# Designing a minibinder for a viral sulfotransferase domain

The target is a sulfotransferase domain-containing protein from a viral metagenome.

Target sequence: MQKKPQINKFAMLAERNSGTHFLQYALLFNFDIQYSQHTRHFFGHEDSNDFPEDSLDTMIYFCVVREPIEWIDSLFKRLHHIPQENKESIDTFLNNEWYSIYEQGDKKGEEIMEDRNIITKERYKNIFEMRKTKNDYLLNEVKRKVKHYYFVRYEDLLNNYDNTLNKIGAKFRLKRRDGKTGQFDKVPKYKGTFNALYEKKPILLEETVQQYIREMLDKDQENALGYLL

Starting binder: QTLEEYIEEMRKYLSYDDVEFVPFVIGDVVANPGMSDKRYNLTFEIAAQQVLDAPKLTQEEKAIVVKILKKAFELVR

Structure prediction before any mutation:
């Protein structure tokens, strides 16, 4: 009989600014595993081929989420794929329809149709509907579509690094690089820019804006992700 | 040439995700001035593999970007 395929690759599904680079580096640095560039920010549509059949046996699909206040603050600091009207103020960013545009290439300025609502196929009413819909998909639907699923909060890596990597390694029987045992090698905690030696940047959103966000978030969805509002 | 100038040159070739991951990894080298040669080489290999796996680059373009990456790593070493 042929040997069964071994897990040797991972991909990540997450919204922008959810900490995927930190997870990617942490896994690559500590485990003998390969990154697959199947990581998608614009997932959940039937024709997107998010889970290629020939990868299901050997690939871990990580679904990554982040605390909502930190996540919105990070997005507003680094506006990628955001239409111009939604960049004009925090009010338009939070309250306008959520949709994304190509920033480069032949389609520059055109709408990314893969960032339409994965249920209704229309634009999301706002960032809060987008967060609820996409994170519900990451928490509840991806695990039904793949063989190797792992849900992770950015804060788990941040605050419980060794235990998070230990759980991942044990669940999937991943080999430590160079046969190591014991504690995992840490990568620098990093948020924002490529220069980790520069200043840690505070949350820039005003407290009244943060309170508005908490009121607009779906409390049941956030509690299901593990966030207390 | 500065680290910022090397990063900007790589932006001409790399997607958004690749251009954000590469500086993130270089940041580990900057943050760890006493980094062992083994850790340095692994860190470089991780960043370089991201470039080599980029589906929209030609082999010539990959070679150019890896060369720029090597210079950036040497600058911060």
């Amino acid at each position: 009989m042929q040997k069964k395929p071994q897990i040797n690759k991972f991909a990540m599904l997450a919204e922008r600014n959810s900490g995927t680079h930190f997870l990617q580096y942490a896994l690559l640095f500590n485990f003998d595993i390969q990154y697959s560039q199947h990581t998608r920010h614009f997932f959940g549509h039937e024709d997107s081929n998010d889970f290629p059949e020939d990868s299901l046996d050997t690939m871990i699909y990580f679904c990554v989420v982040r605390e909502p206040i930190e996540w919105i603050d990070s997005l507003f600091k680094r506006l990628h794929h955001i239409p111009q009207e939604n960049k004009e103020s925090i009010d338009t960013f939070l309250n306008n329809e959520w949709y994304s545009i190509y920033e480069q290439g032949d389609k520059k300025g055109e709408e990314i149709m893969e960032d339409r609502n994965i249920i209704t196929k229309e634009r999301y009413k706002n960032i809060f509907e987008m967060r609820k819909t996409k994170n519900d998909y990451l928490l509840n639907e991806v695990k039904r579509k793949v063989k190797h699923y792992y849900f992770v909060r950015y804060e788990d890596l941040l605050n419980n690094y060794d235990n998070t990597l230990n759980k991942i390694g044990a669940k999937f029987r991943l080999k430590r690089r160079d046969g190591k045992t014991g504690q995992f090698d840490k990568v620098p905690k990093y948020k924002g820019t490529f220069n980790a030696l520069y200043e840690k940047k505070p949350i820039l959103l005003e407290e009244t804006v943060q309170q508005y966000i908490r009121e607009m978030l779906d409390k049941d969805q956030e509690n299901a992700l593990g966030y207390l509002l | 040439q500065t680290l910022e100038e090397y990063i900007e040159e790589m932006r001409k070739y790399l997607s958004y995700d690749d251009v954000e991951f590469v500086p993130f990894v270089i940041g580990d080298v900057v943050a760890n001035p006493g980094m062992s040669d083994k850790r340095y080489n692994l860190t470089f290999e991780i960043a370089a593999q991201q470039v080599l796996d980029a589906p929209k680059l030609t082999q010539e373009e990959k070679a150019i970007v890896v060369k720029i990456l090597k210079k950036a790593f040497e600058l911060v070493r």

All structures and binding effects here come from computation, with nothing measured in a laboratory.

## Trp4, Leu28 and Leu30

Q: How does the binder fare with tryptophan in place of Glu4 and leucine in place of both Asp28 and Val30?

A: It comes out far behind in the prediction. Glu4 touched target Phe194 and hydrogen-bonded to target Asn195, whereas Trp4 finds no lasting partner. Leu28 still lies against target Tyr25 and Pro188 but cannot keep aspartate's hydrogen bond to the tyrosine. Position 30 stays unengaged, and the binder shifts. The starting design remains the current lead.

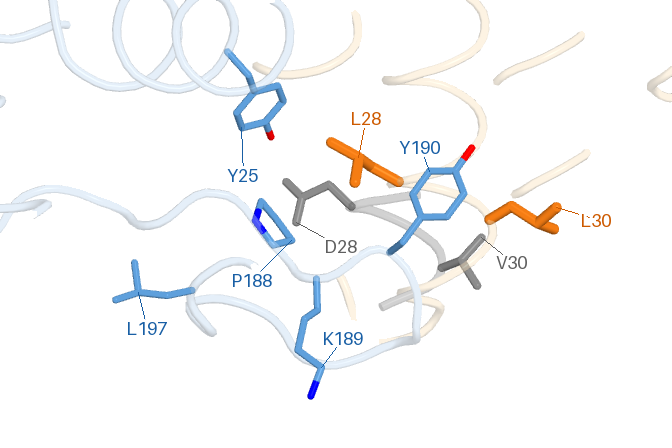
Leu28 and Leu30 near target Tyr25, Pro188 and Leu197, with old side chains gray, new ones orange and target residues blue. In every panel, a dashed line is a polar contact in that particular model; the text goes by what most predictions agree on, which may be fewer bonds.

## Gln18, Gln39 and Ala50

Q: What follows from glutamine in place of both Asp18 and Arg39, with alanine in place of Gln50?

A: Predicted affinity decreases sharply, and no reliable pose emerges. Asp18 only grazed the target, but Arg39 reached the target's Lys186 backbone and Gln50 hydrogen-bonded to target Gln24. Shortening both may remove polar anchors from the binder's third helix.

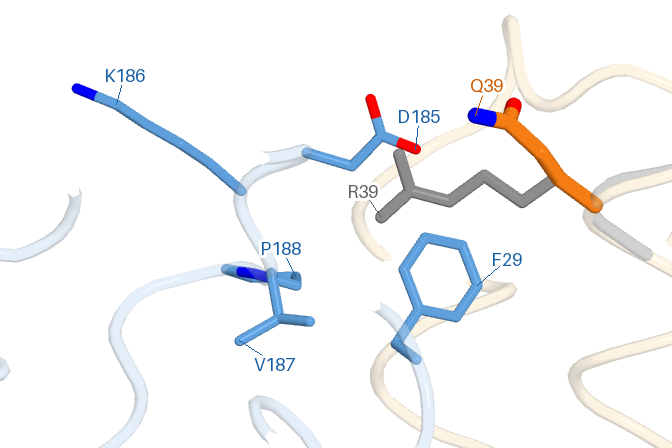
Gln39, overlaid on the earlier pose, near target Phe29 and Lys186.

## Gln3 and Phe20

Q: What about glutamine in place of Leu3 and phenylalanine in place of Glu20?

A: Computed binding goes down steeply, leaving the pose uncertain. Leu3 offered target Phe194 a hydrophobic surface, and Glu20 rested against target His21. An aromatic ring may suit that polar neighborhood poorly.

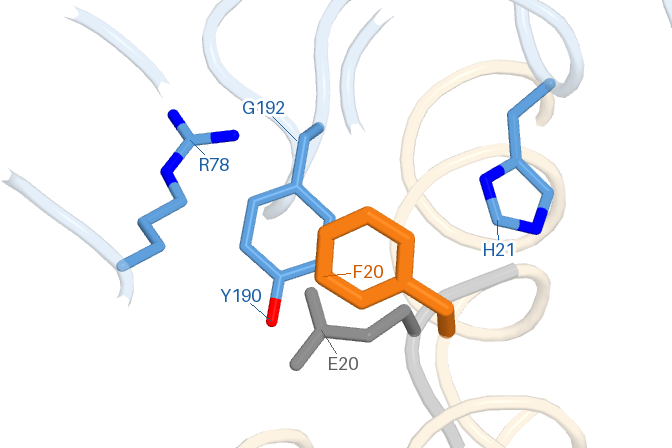
Phe20 near target His21 and Arg78.

## Pro3, Arg4 and Ala42

Q: How does a variant do with proline in place of Leu3, arginine in place of Glu4 and alanine in place of Leu42?

A: The modelled interaction gets much weaker, with no dependable placement. Leu3 and Glu4 both met target Phe194, while Leu42 lay against target Phe29 and Arg177. Alanine probably leaves that second patch underfilled.

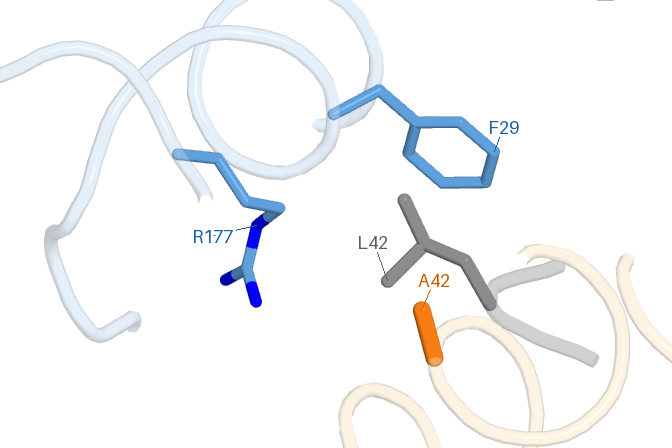
Ala42 near target Phe29 and Arg177.

## Trp25 and Trp42

Q: What happens with tryptophan in place of both Val25 and Leu42?

A: This variant falls far behind in the prediction and has no convincing pose. Val25 sat against target Tyr25, and Leu42 against target Phe29. Large indole rings may crowd these already occupied spaces.

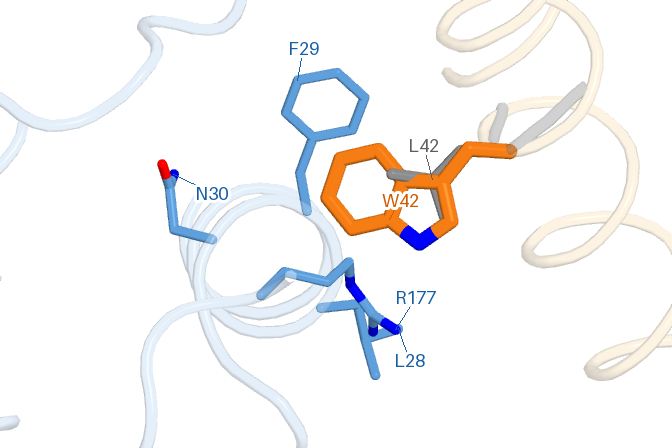
Trp42, overlaid on the earlier pose, near target Phe29 and Arg177.

## Lys39, Ile43 and Asn53

Q: What comes of lysine in place of Arg39, isoleucine in place of Thr43 and asparagine in place of Asp53?

A: Predicted affinity decreases greatly. Lys39 still touches target Phe29 but lacks arginine's bond to the target's Lys186 backbone. Ile43 trades a hydrogen bond to target Tyr25 for contact with that same phenylalanine. Asn53 gains a bond to the target's Tyr35 backbone, apparently too little to compensate, and binder Leu3 leaves target Phe194.

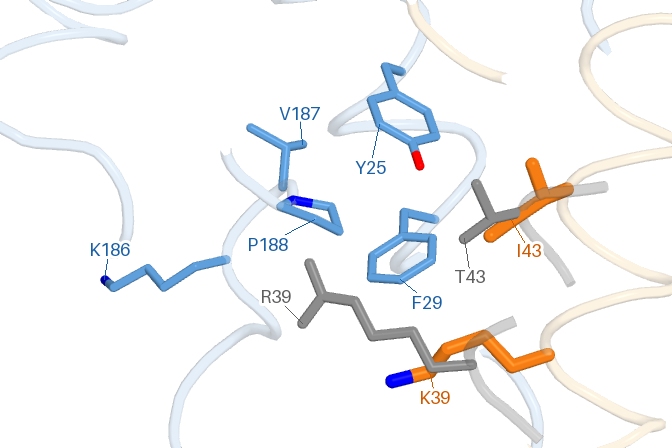
Lys39 and Ile43 near target Tyr25, Phe29 and Lys186.

## Phe4 and Asn38

Q: What is the effect of phenylalanine in place of Glu4 and asparagine in place of Lys38?

A: The modelled interaction weakens markedly, and the pose is unresolved. Phenylalanine cannot make Glu4's hydrogen bond to target Asn195, nor can neutral asparagine make Lys38's salt bridge with target Asp178. Either could contribute.

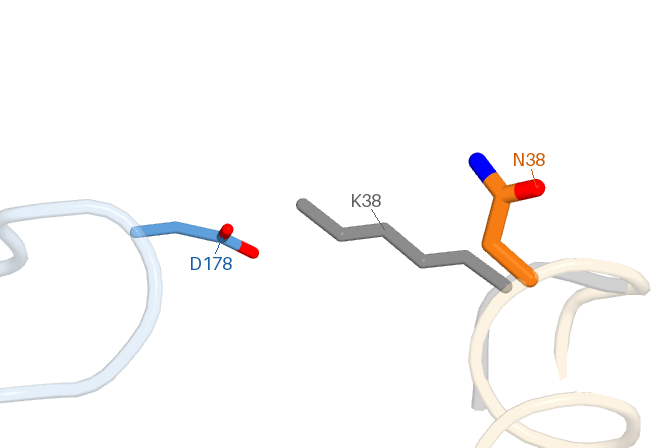
Asn38, overlaid on the earlier pose, near target Asp178.

## Val21, Glu23 and Leu46

Q: How does the binder respond to valine in place of Phe21, glutamate in place of Pro23 and leucine in place of Ile46?

A: Computed binding goes far down, without a trustworthy pose. Phe21 and Ile46 together covered the target helix from His21 to Phe29, and Pro23 touched target Phe194. Losing a ring and adding a charge plausibly spoils this largely hydrophobic fit.

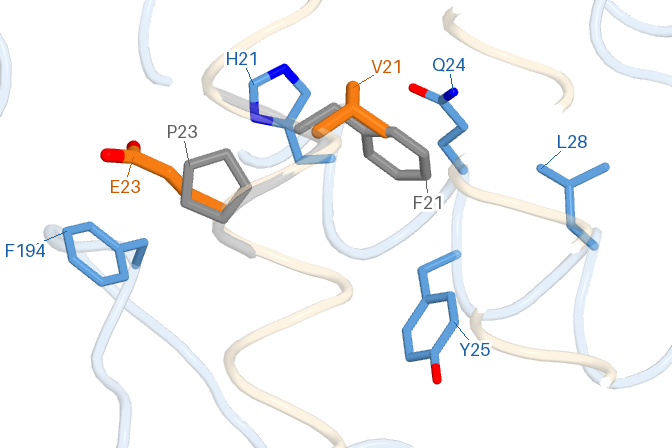
Val21 and Glu23, overlaid on the earlier pose, near target His21, Tyr25 and Phe194.

## Phe28 and Met42

Q: What about phenylalanine in place of Asp28 and methionine in place of Leu42?

A: The pair comes out well behind in the prediction, with no secure pose. Phenylalanine adds bulk and cannot accept Asp28's hydrogen bond from target Tyr25. That may matter more than the milder mutation beside target Phe29.

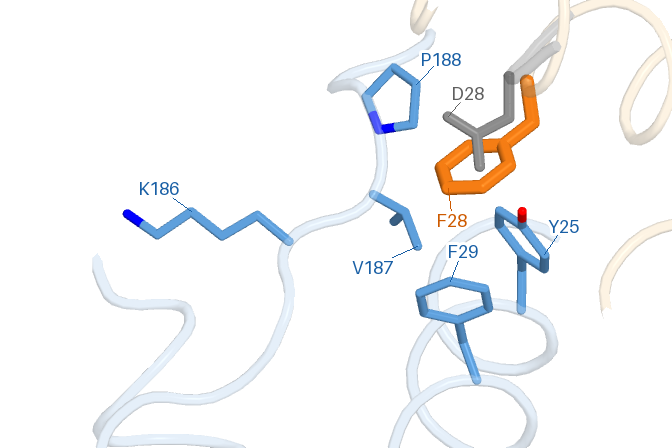
Phe28, overlaid on the earlier pose, near target Tyr25 and Pro188.

## Gln24 and Tyr38

Q: What results from glutamine in place of Phe24 and tyrosine in place of Lys38?

A: Predicted affinity drops heavily, and the binder cannot be placed reliably. Phe24 nestled among target His21, Phe22, Tyr25 and Tyr190, an aromatic cluster that glutamine probably fills poorly. Tyrosine also removes the charge that paired with target Asp178.

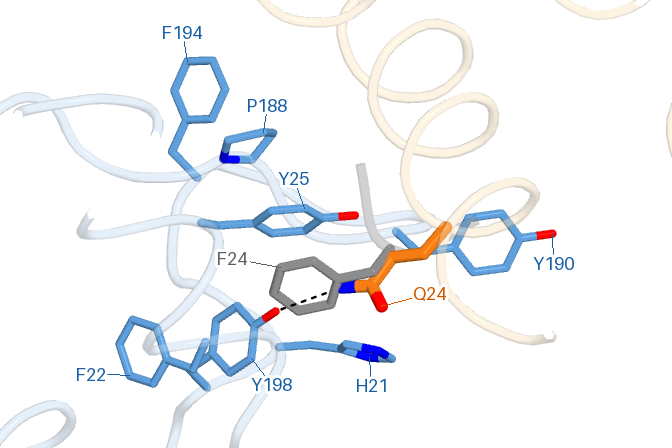
Gln24 near target His21, Phe22, Tyr25 and Tyr190.

## Asp20, Ile30 and Ala43

Q: How does a variant do with aspartate in place of Glu20, isoleucine in place of Val30 and alanine in place of Thr43?

A: It comes out ahead in the prediction and becomes the current lead. In a shifted pose, Asp20 keeps contact with target His21 and adds a salt bridge to target Lys191. Ile30 reaches target Phe194 and Ala196, which valine did not. These gains seem to outweigh losing Thr43's hydrogen bond to target Tyr25.

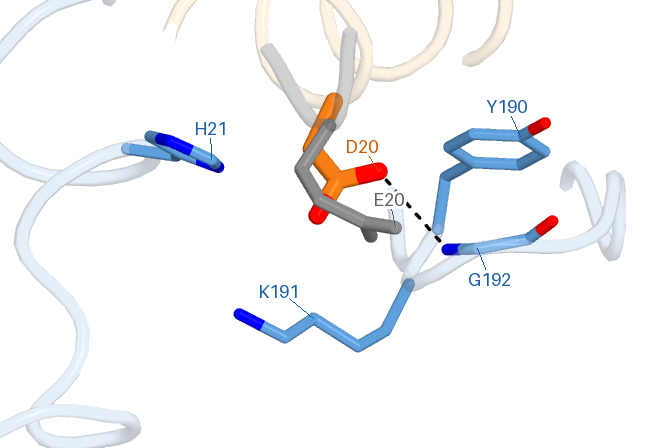
Asp20 near target His21 and Lys191.

## Met11, Ile28 and Leu32

Q: What happens with methionine in place of Arg11, isoleucine in place of Asp28 and leucine in place of Asn32?

A: Against the new lead, computed binding goes down sharply and no clear pose remains. Arg11 and Asn32 had little or no target contact, so suspicion falls on losing Asp28's bond to target Tyr25.

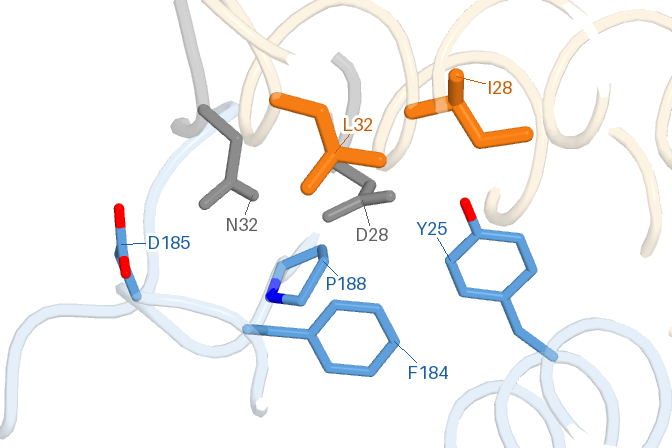
Ile28 and Leu32, overlaid on the earlier pose, near target Tyr25, Asp185 and Pro188.

## Trp7 and Gln11

Q: What follows from tryptophan in place of Ile7 and glutamine in place of Arg11?

A: The modelled interaction gets far weaker. Ile7 rested on target Phe194, but Trp7, perhaps too bulky, holds no contact. Position 11 stays unengaged. The binder moves, and its Gln50 loses the bond to target Gln24.

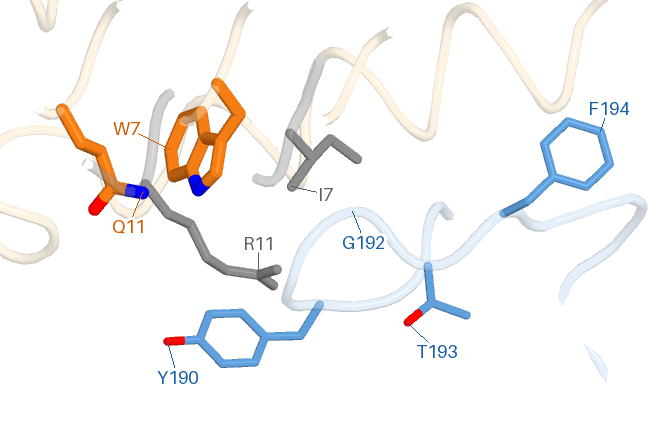
Trp7 and Gln11 with target Tyr190 and Phe194.

## Lys3 and Val30

Q: What is the effect of lysine in place of Leu3 and valine in place of Ile30?

A: Predicted affinity decreases. Lys3 keeps contact with target Phe194 and adds a hydrogen bond to target Asn195. Val30, however, merely brushes that phenylalanine and no longer reaches target Ala196, suggesting that isoleucine's extra carbon is useful.

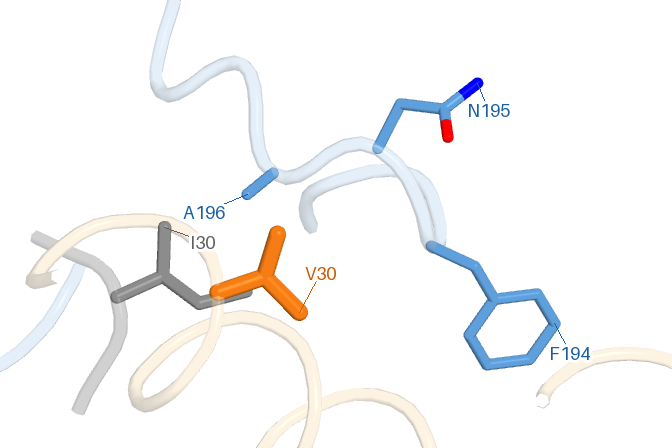
Val30 near target Phe194 and Ala196.

## Glu20 and Gly24

Q: What comes of glutamate in place of Asp20 and glycine in place of Phe24?

A: Computed binding goes down a long way. Glu20 swaps salt-bridge partners, from target Lys191 to target Arg78, while Gly24 only skims the surface the ring occupied. The binder shifts, and its Asp28 and Ile46 both lose target Tyr25, probably because the ring supported that arrangement.

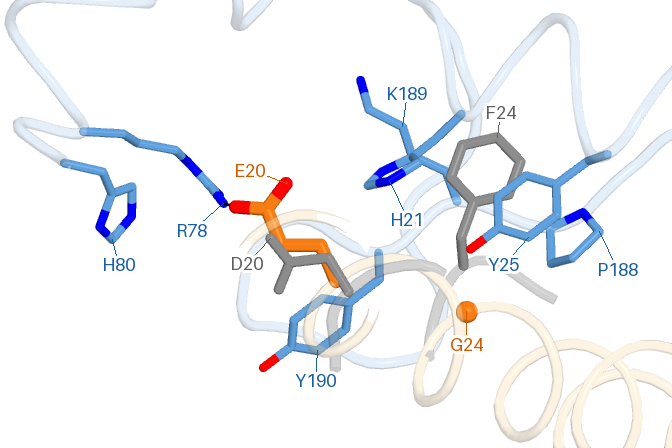
Gly24 and Glu20 near target His21, Tyr25 and Arg78.

## Tyr24 and Asn53

Q: How does the binder fare with tyrosine in place of Phe24 and asparagine in place of Asp53?

A: The modelled interaction gets stronger, and this variant becomes the current lead. As the pose shifts, Tyr24 leaves target Phe22 but keeps target His21, Tyr25 and Pro188, adding a hydrogen bond to the proline's backbone. Asn53 bonds to the target's Tyr35 backbone, where Asp53 had no stable contact. Either mutation may help, though Asn53 also appeared in an earlier, unsuccessful combination.

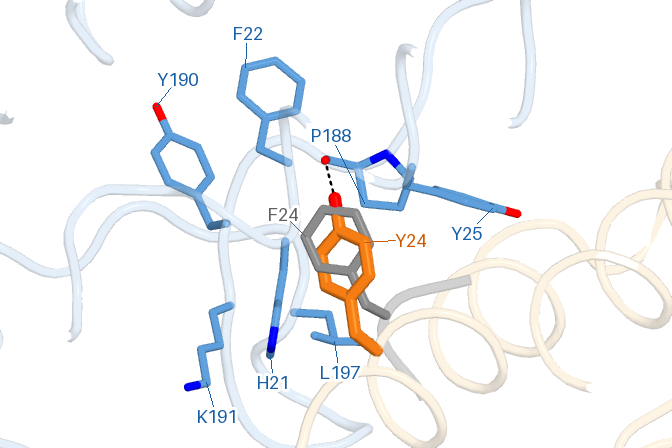
Tyr24 near target His21, Tyr25, Pro188 and Lys191.

## The resulting design

The best design carries Asp20, Tyr24, Ile30, Ala43 and Asn53. It comes out far ahead of the start in the prediction, with a confidently modelled interface.

Final binder: QTLEEYIEEMRKYLSYDDVDFVPYVIGDVIANPGMSDKRYNLAFEIAAQQVLNAPKLTQEEKAIVVKILKKAFELVR

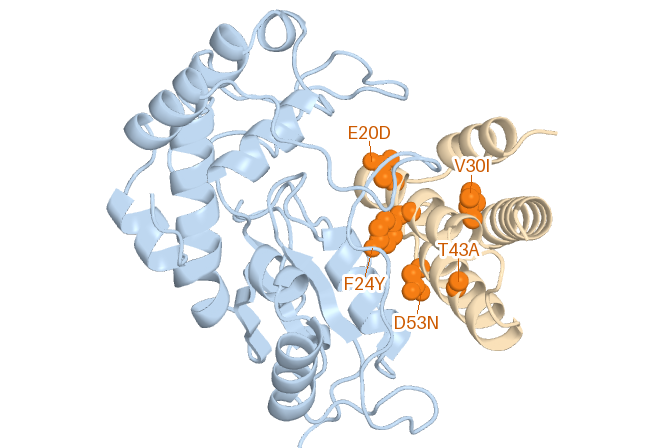
The final complex, target pale blue and binder pale orange, with side chains that differ from the start as orange spheres.

## What the target wants

No mutation was tested alone, so these preferences are inferences. Around target Tyr25, the predictions favor aromatic binder residues at 21 and 24, ideally tyrosine at 24, along with compact Val25 and hydrogen-bonding Asp28. Binder Leu42 and Ile46 cover target Phe29, while Leu3, Ile7 and Ile30 supply medium-sized hydrophobic side chains for target Phe194.

At the polar edges, the predictions favor binder Asp20 facing target Arg78 and Lys191, with Arg39, Gln50 and Asn53 as hydrogen-bonding partners. Small alanine suffices at binder position 43. They disfavor hydrophobic replacements for Asp28, loss of the ring at 21 or 24, and tryptophan at 4, 7, 25 or 42.